Changes to a minibinder against a Copia-like N-terminal domain

The target is a retrotransposon Copia-like N-terminal domain-containing protein from the Heliantheae alliance.

Target sequence: MAKDDIPDPSASKPNPLHPAYSVSNIQTKIRVLDGSKVTYSSWVTLFRLHLLAYKVLDHITGAPPPIATSPDLPCWQELDALVLQWIYSTVSDELLNRILAPNTIAYTAWSKLEKIFLSNKKA

Starting binder sequence: NSSDEDEELLREISKPFISEFSEESEELIEKGELDEEDREYYINEFEYLLEIIKDKDGEVFEELKELAREKIEELENAN

Here is the predicted structure of the unmutated complex.
């Protein structure tokens, strides 16, 4: 019925029941990274656990996004925006100022953060 | 199947979680520096791990659950 009478009857439905959409309180689960009380190592460990549990770990592994013409891209972009927002909301204001960028993806922010903490020994 | 790969990754991430958060909290306990805010934080994080792996089966997950419960009890009883 839906396919025959309405070409895309599910267009208005929330099709993705992806578990990441159920997260409403990341800041209560993950302390804000400041590099002193909350170390990079412990923040990364907890953050990776959270992303795996909510099926979005691939957004910080360097896996390429879907190509521009892929029907998967809009859903992927929504999930990536959630991961990016989780990164931004669990780092200190100082770290946020250093990694914030327009038109970016979670992996880029993740990589900038990693460079900050790994490069401090090379200075 | 992809479910098996996710469980393997979860095991690989949960092990360093346990070891790192245990080392951090043990150091604070040994130094007498565990304040109430940190106690609540570490208990909450071990409880979060338990929530994430509660439905997982197998020796590794059962061992991780046992370790997390032991750590929570230790934190509840520490000065």
């Amino acid at each position: 019925m839906a396919k025959d009478d309405i070409p895309d009857p599910s267009a208005s439905k929330p099709n993705p029941l992806h578990p990441a959409y159920s997260v409403s309180n990341i800041q209560t689960k993950i302390r804000v990274l400041d590099g002193s009380k909350v170390t990079y190592s412990s923040w990364v460990t907890l953050f990776r656990l959270h992303l795996l549990a909510y099926k979005v770990l691939d957004h910080i592994t360097g896996a390429p996004p879907p190509i521009a013409t892929s029907p998967d891209l809009p859903c992927w972009q929504e999930l990536d925006a959630l991961v990016l927002q989780w990164i931004y909301s669990t780092v200190s204001d100082e770290l946020l100022n250093r990694i914030l960028a327009p038109n970016t993806i979670a992996y880029t922010a993740w990589s900038k953060l990693e460079k900050i903490f790994l490069s401090n020994k090379k200075a | 199947n992809s479910s098996d790969e996710d469980e393997e990754l979860l095991r690989e991430i949960s092990k360093p979680f346990i070891s790192e958060f245990s080392e951090e909290s043990e150091e604070l306990i040994e130094k007498g520096e565990l304040d109430e805010e940190d106690r609540e934080y570490y208990i909450n994080e071990f409880e979060y791990l338990l929530e994430i792996i509660k439905d997982k089966d197998g020796e590794v997950f059962e061992e991780l659950k046992e370790l997390a419960r032991e750590k929570i009890e230790e934190l509840e009883n520490a000065n």

All structures and binding outcomes here are computed predictions, not assay measurements.

The first mutant carries E20L, in binder helix 1. The glutamate hydrogen bonds with target S41, S42 and T45. Predicted affinity is higher with leucine, and this becomes the parent sequence. L20 gives up the hydrogen bonds but still rests against target S41 and S42, so nonpolar cover may suit these small residues better than a charge that must shed water.

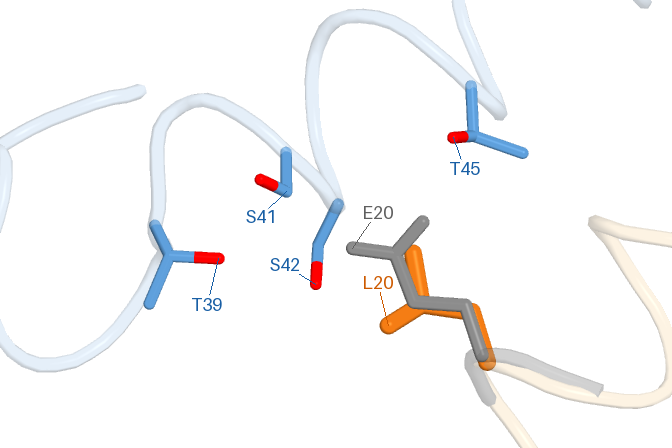
E20L near target S41, S42 and T45, with the old side chain gray, the new one orange and target residues blue. Dashes in these pictures mark polar contacts in a single prediction; only those that persist from model to model count as bonds in the text.

The next mutant combines L9Y, D35W and Y48E. Binder L9 lies against target L52 and L57, D35 is a loop residue without a steady partner, and Y48, in helix 2, touches target K29 and hydrogen bonds with H50. The mutant scores far below the parent sequence and is dropped. It has no reliable pose; crowding at 9 or lost packing at 48 could contribute.

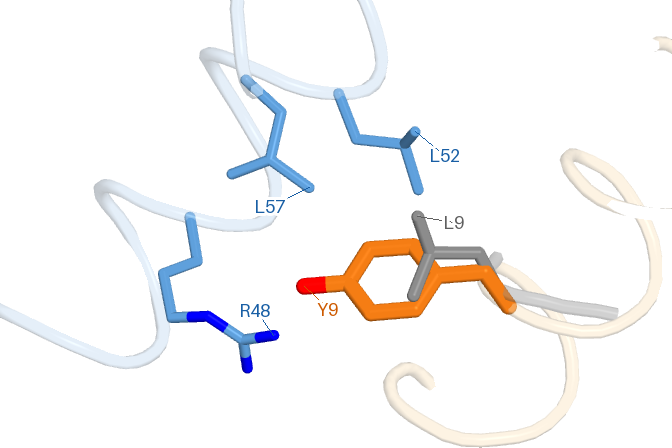
L9Y laid onto the parent pose, near target R48, L52 and L57.

Y48L alone removes that same ring from target K29 and H50. The change is predicted to impair binding and is not kept. L48 meets target L49 and H50 without the hydrogen bond. Elsewhere, binder Y41 gains target L46, while binder D38 loses its salt bridge to target K37. A flat aromatic ring may fit beside the histidine better than a branched chain does.

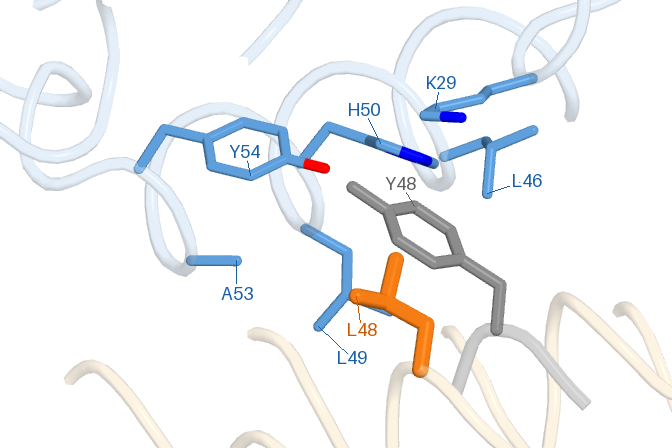
Y48L near target K29, L49 and H50.

F17L changes a helix 1 residue that sits on target T45, L46 and L49. This mutant is a better predicted binder and becomes the parent sequence. Leucine keeps the same partners, while binder D6 gains target L52 and binder L49 slips off target L49. The smaller side chain may let the helix settle more comfortably on this aliphatic patch.

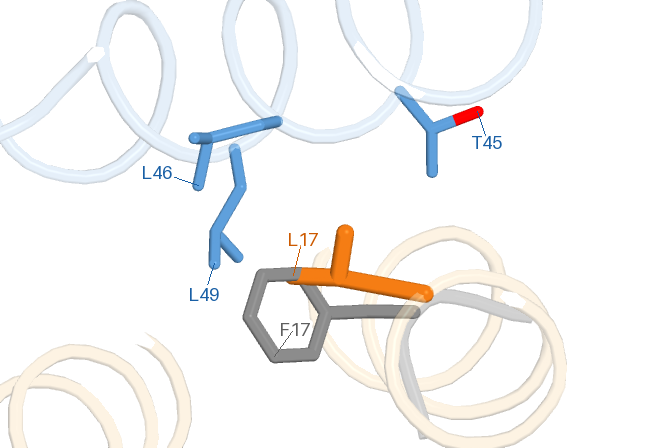
F17L near target T45, L46 and L49.

I13M, Y41F and E45N come together. Binder I13 contacts target R48 and L49; in helix 2, Y41 leans on target R31, and E45 only grazes target K29, I30 and L46. Predicted affinity is much lower, and the changes are discarded. M13 additionally reaches target L52, which binder D6 leaves, F41 adds target V38, and N45 remains marginal. These contacts do not explain the drop.

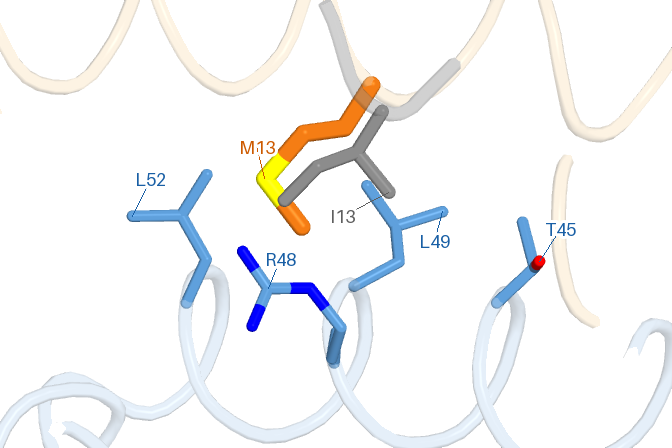
I13M near target R48, L49 and L52.

Another mutant carries F21Y, E37Y and Y41N. Binder F21 covers target S42 and L46, E37 brushes target R31, and Y41 rests on that arginine. The set is predicted to destabilize the complex severely and is dropped. No dependable pose emerges. Burying a hydroxyl at 21 or removing the ring at 41 might be costly, but neither is isolated.

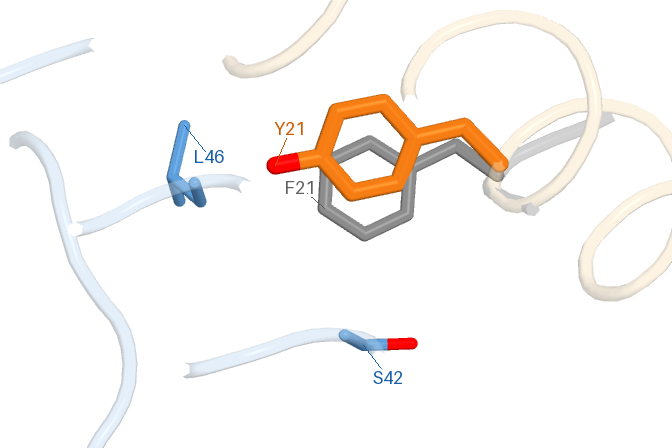
F21Y laid onto the parent pose, near target S42 and L46.

Y41F is now tried alone, taking the hydroxyl off the ring beside target R31. It scores below the parent sequence, so tyrosine stays. F41 still contacts the arginine, leaving no obvious lost interaction. Tyrosine's polar tip may simply suit these charged surroundings better.

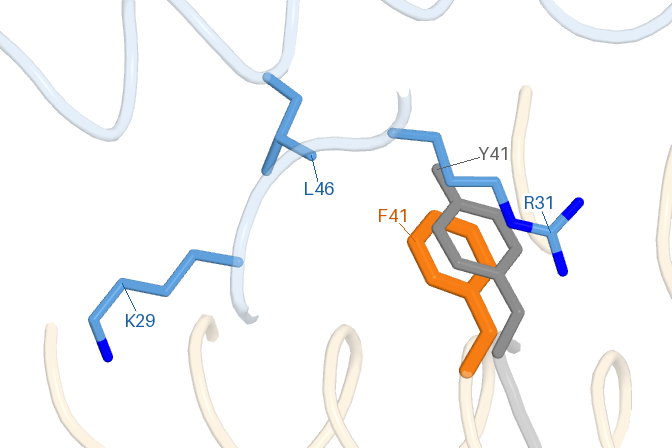
Y41F near target K29, R31 and L46.

The following mutant joins D6M, Y41F and I52L. Binder D6 touches target L52 and forms a salt bridge with K55, Y41 lies on target R31, and I52 meets target L49 and A53. It is a far poorer predicted binder and is not kept. Its placement is uncertain. The drop exceeds that of Y41F alone, suggesting an added cost from the missing acid or the reshaped side chain at 52.

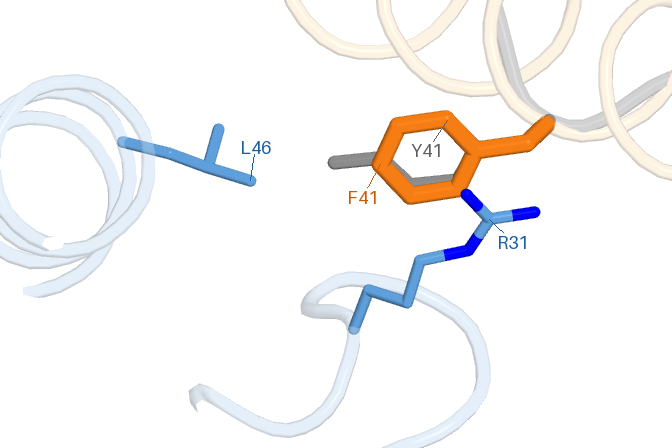
Y41F laid onto the parent pose, near target R31 and L46.

D6P, L9H and Y41V replace the binder residues that face target L52 and K55, target L52, and target R31, respectively. Together they are predicted to impair binding greatly, and the parent sequence stands. No convincing pose is found. Proline can disturb a helix, histidine brings polarity to a leucine contact, and valine has little reach; any of these could matter.

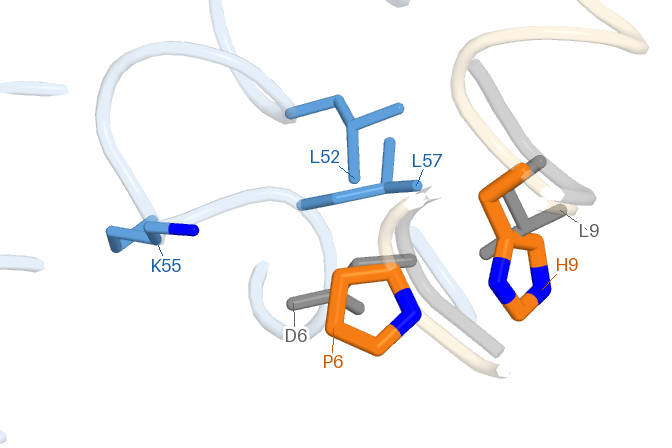
L9H and D6P laid onto the parent pose, near target L52, K55 and L57.

D6Y and F21Y put tyrosines in helix 1, where binder D6 pairs with target K55 and F21 covers target S42 and L46. Predicted affinity is far lower, and both are dropped. The mutant cannot be placed with confidence. Each change echoes an earlier mutant, through the lost acid or the added hydroxyl, but their effects remain entangled.

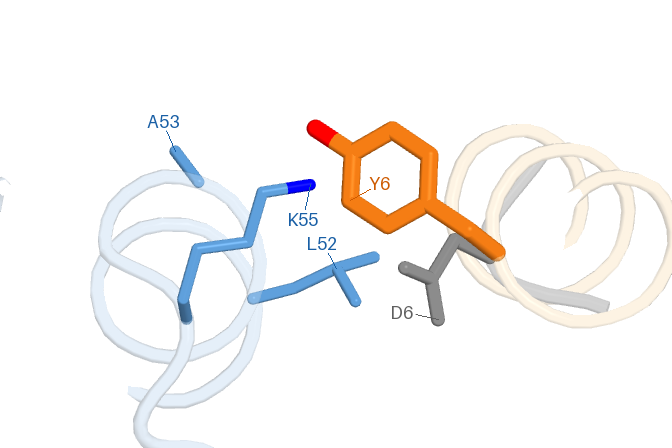
D6Y laid onto the parent pose, near target L52, A53 and K55.

L9F alone enlarges a binder residue that contacts target L52. The mutant scores far below the parent sequence and is discarded. It also lacks a reliable pose. Phenylalanine is nonpolar like leucine, so ring size or shape is the likely problem, consistent with the mutants carrying tyrosine or histidine here.

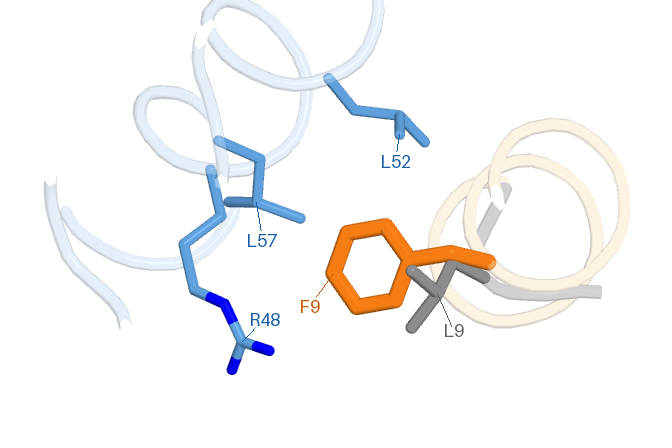
L9F near target R48, L52 and L57.

P16E is paired with Y48F. Binder P16, within helix 1, hardly reaches target T45, while Y48 contacts target K29 and L46 and hydrogen bonds with H50. The pair is predicted to stabilize the complex and enters the parent sequence. E16 lies against target T45 and hydrogen bonds to it, and F48 rests on target L49 and H50. Binder L49 regains target L49 as binder L17 and I52 leave it. Removing a helical proline and keeping a ring at 48 may both be useful, though the credit cannot be divided.

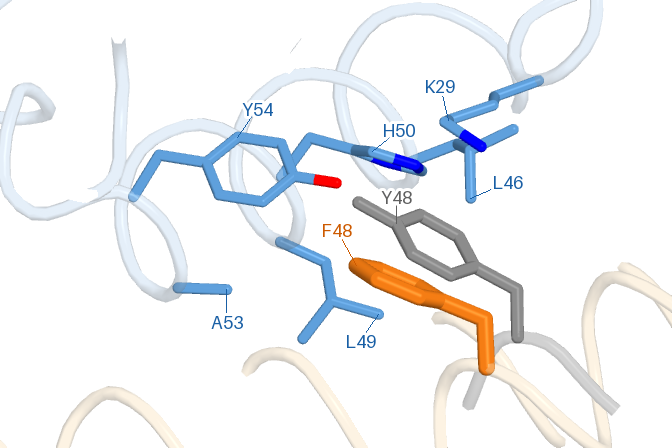
Y48F near target L49, H50 and Y54.

Next come L10T, E16D and L20S. Binder L10 touches target L52, E16 hydrogen bonds with target T45, and L20 covers target S41 and T45. This is a much poorer predicted binder and is set aside. T10 keeps its partner, the shorter D16 loses the hydrogen bond, and S20 forms one with target S42. Binder L17 regains target L49. The new contacts apparently cannot offset the lost reach and nonpolar cover, and all three replacements also favor helices less.

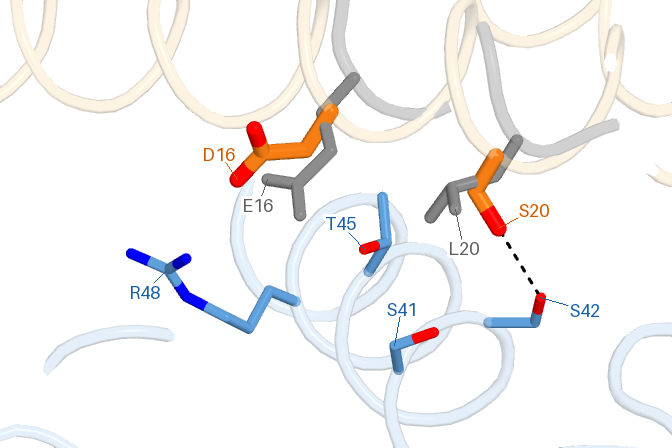
L20S and E16D near target S41, S42, T45 and R48.

L10A trims the binder leucine that rests on target L52. Predicted affinity is about unchanged, and the parent sequence keeps leucine. Alanine only skims target L52, suggesting that this contact contributes little.

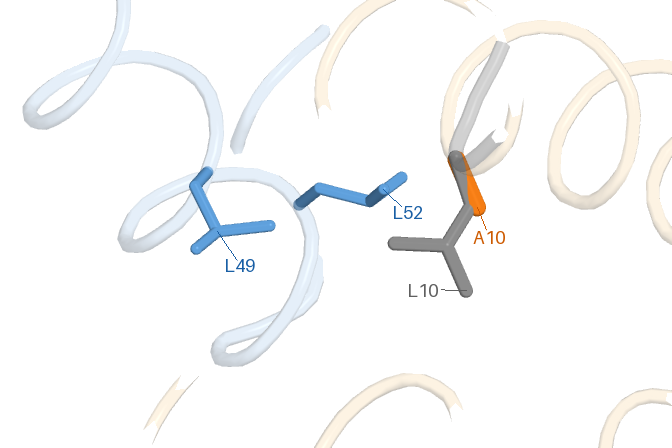
L10A near target L49 and L52.

E37D, E45T and I52V shorten side chains along helix 2. Binder E37 grazes target R31, E45 contacts target L46, and I52 meets target A53. The combination is predicted to improve binding and becomes the parent sequence. D37 makes a backbone hydrogen bond with target R31, T45 has only slight contact with target L46, and V52 stays on target A53. Binder Y41 gains target L46, and binder L17 regains target L49. Less bulk, or less charge beside target L46, may allow closer seating, but no change is tested alone.

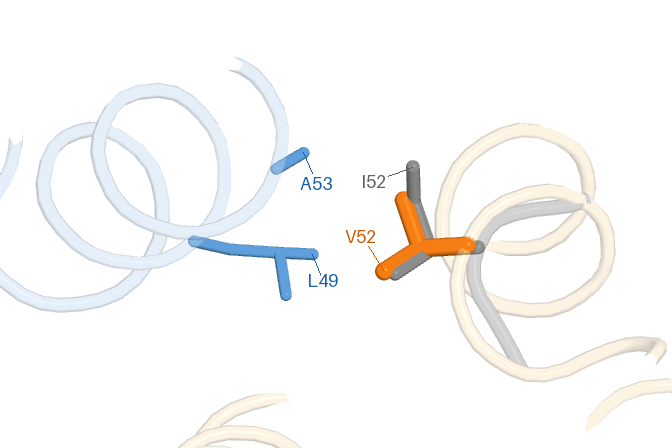
I52V near target L49 and A53.

L9V shortens the binder residue that now lies against target L57. The mutant scores about level with the parent sequence and is not adopted. Valine lightly touches target R48, L52 and L57, so this position seems to tolerate a smaller aliphatic side chain much better than a ring.

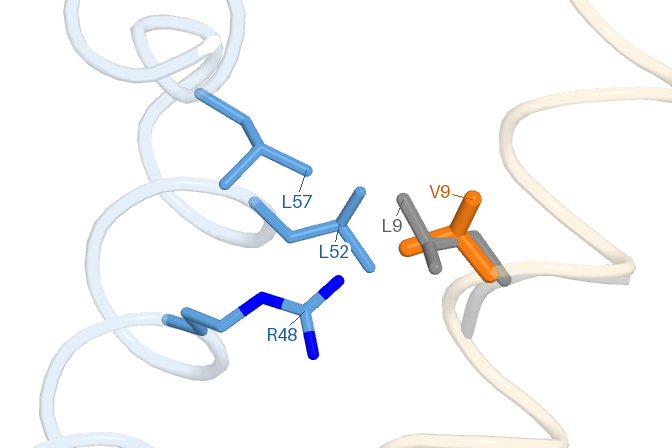
L9V near target R48, L52 and L57.

The best design carries P16E, F17L, E20L, E37D, E45T, Y48F and I52V. It is a far better predicted binder than the start, with a confidently modelled interface.

Final binder sequence: NSSDEDEELLREISKELISLFSEESEELIEKGELDEDDREYYINTFEFLLEVIKDKDGEVFEELKELAREKIEELENAN

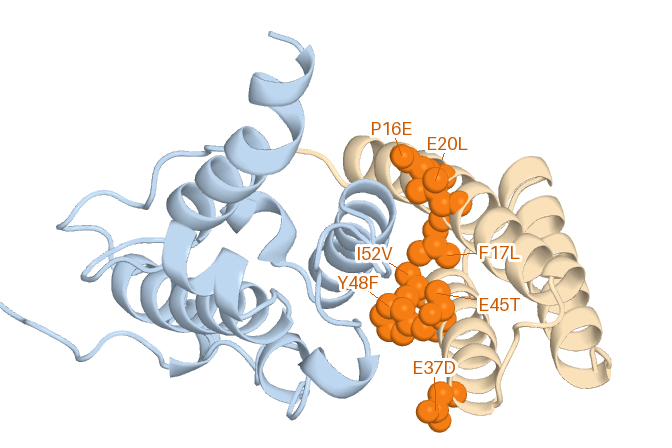
The final complex, with the target pale blue, the binder pale orange and changed side chains as orange spheres.

The predictions favor nonpolar cover over the target's helical face from S41 to A53. Binder helix 1 supplies I13 on target R48 and L49, L17 on target T45, L46 and L49, L20 on target S41, and F21 on target S42 and L46. Leucine at 17 and at 20 is supported by single changes. Helix 2 adds an aromatic ring at 48 against target L49, H50 and Y54, with binder L49 and V52 meeting target L49 and A53.

Polar groups complete the modelled interface: glutamate at binder 16 beside target T45, binder E24 hydrogen bonding with target S42, and binder D37, D38 and Y41 around target R31, with D38 also pairing with target K37. The predictions favor keeping tyrosine at 41 and avoiding a ring at 9 or leucine at 48, while valine at 9 and alanine at 10 are tolerated. Replacing binder D6, putting tyrosine at 21, and using short polar residues at 16 and 20 also look unfavorable, though only on the evidence of combined changes.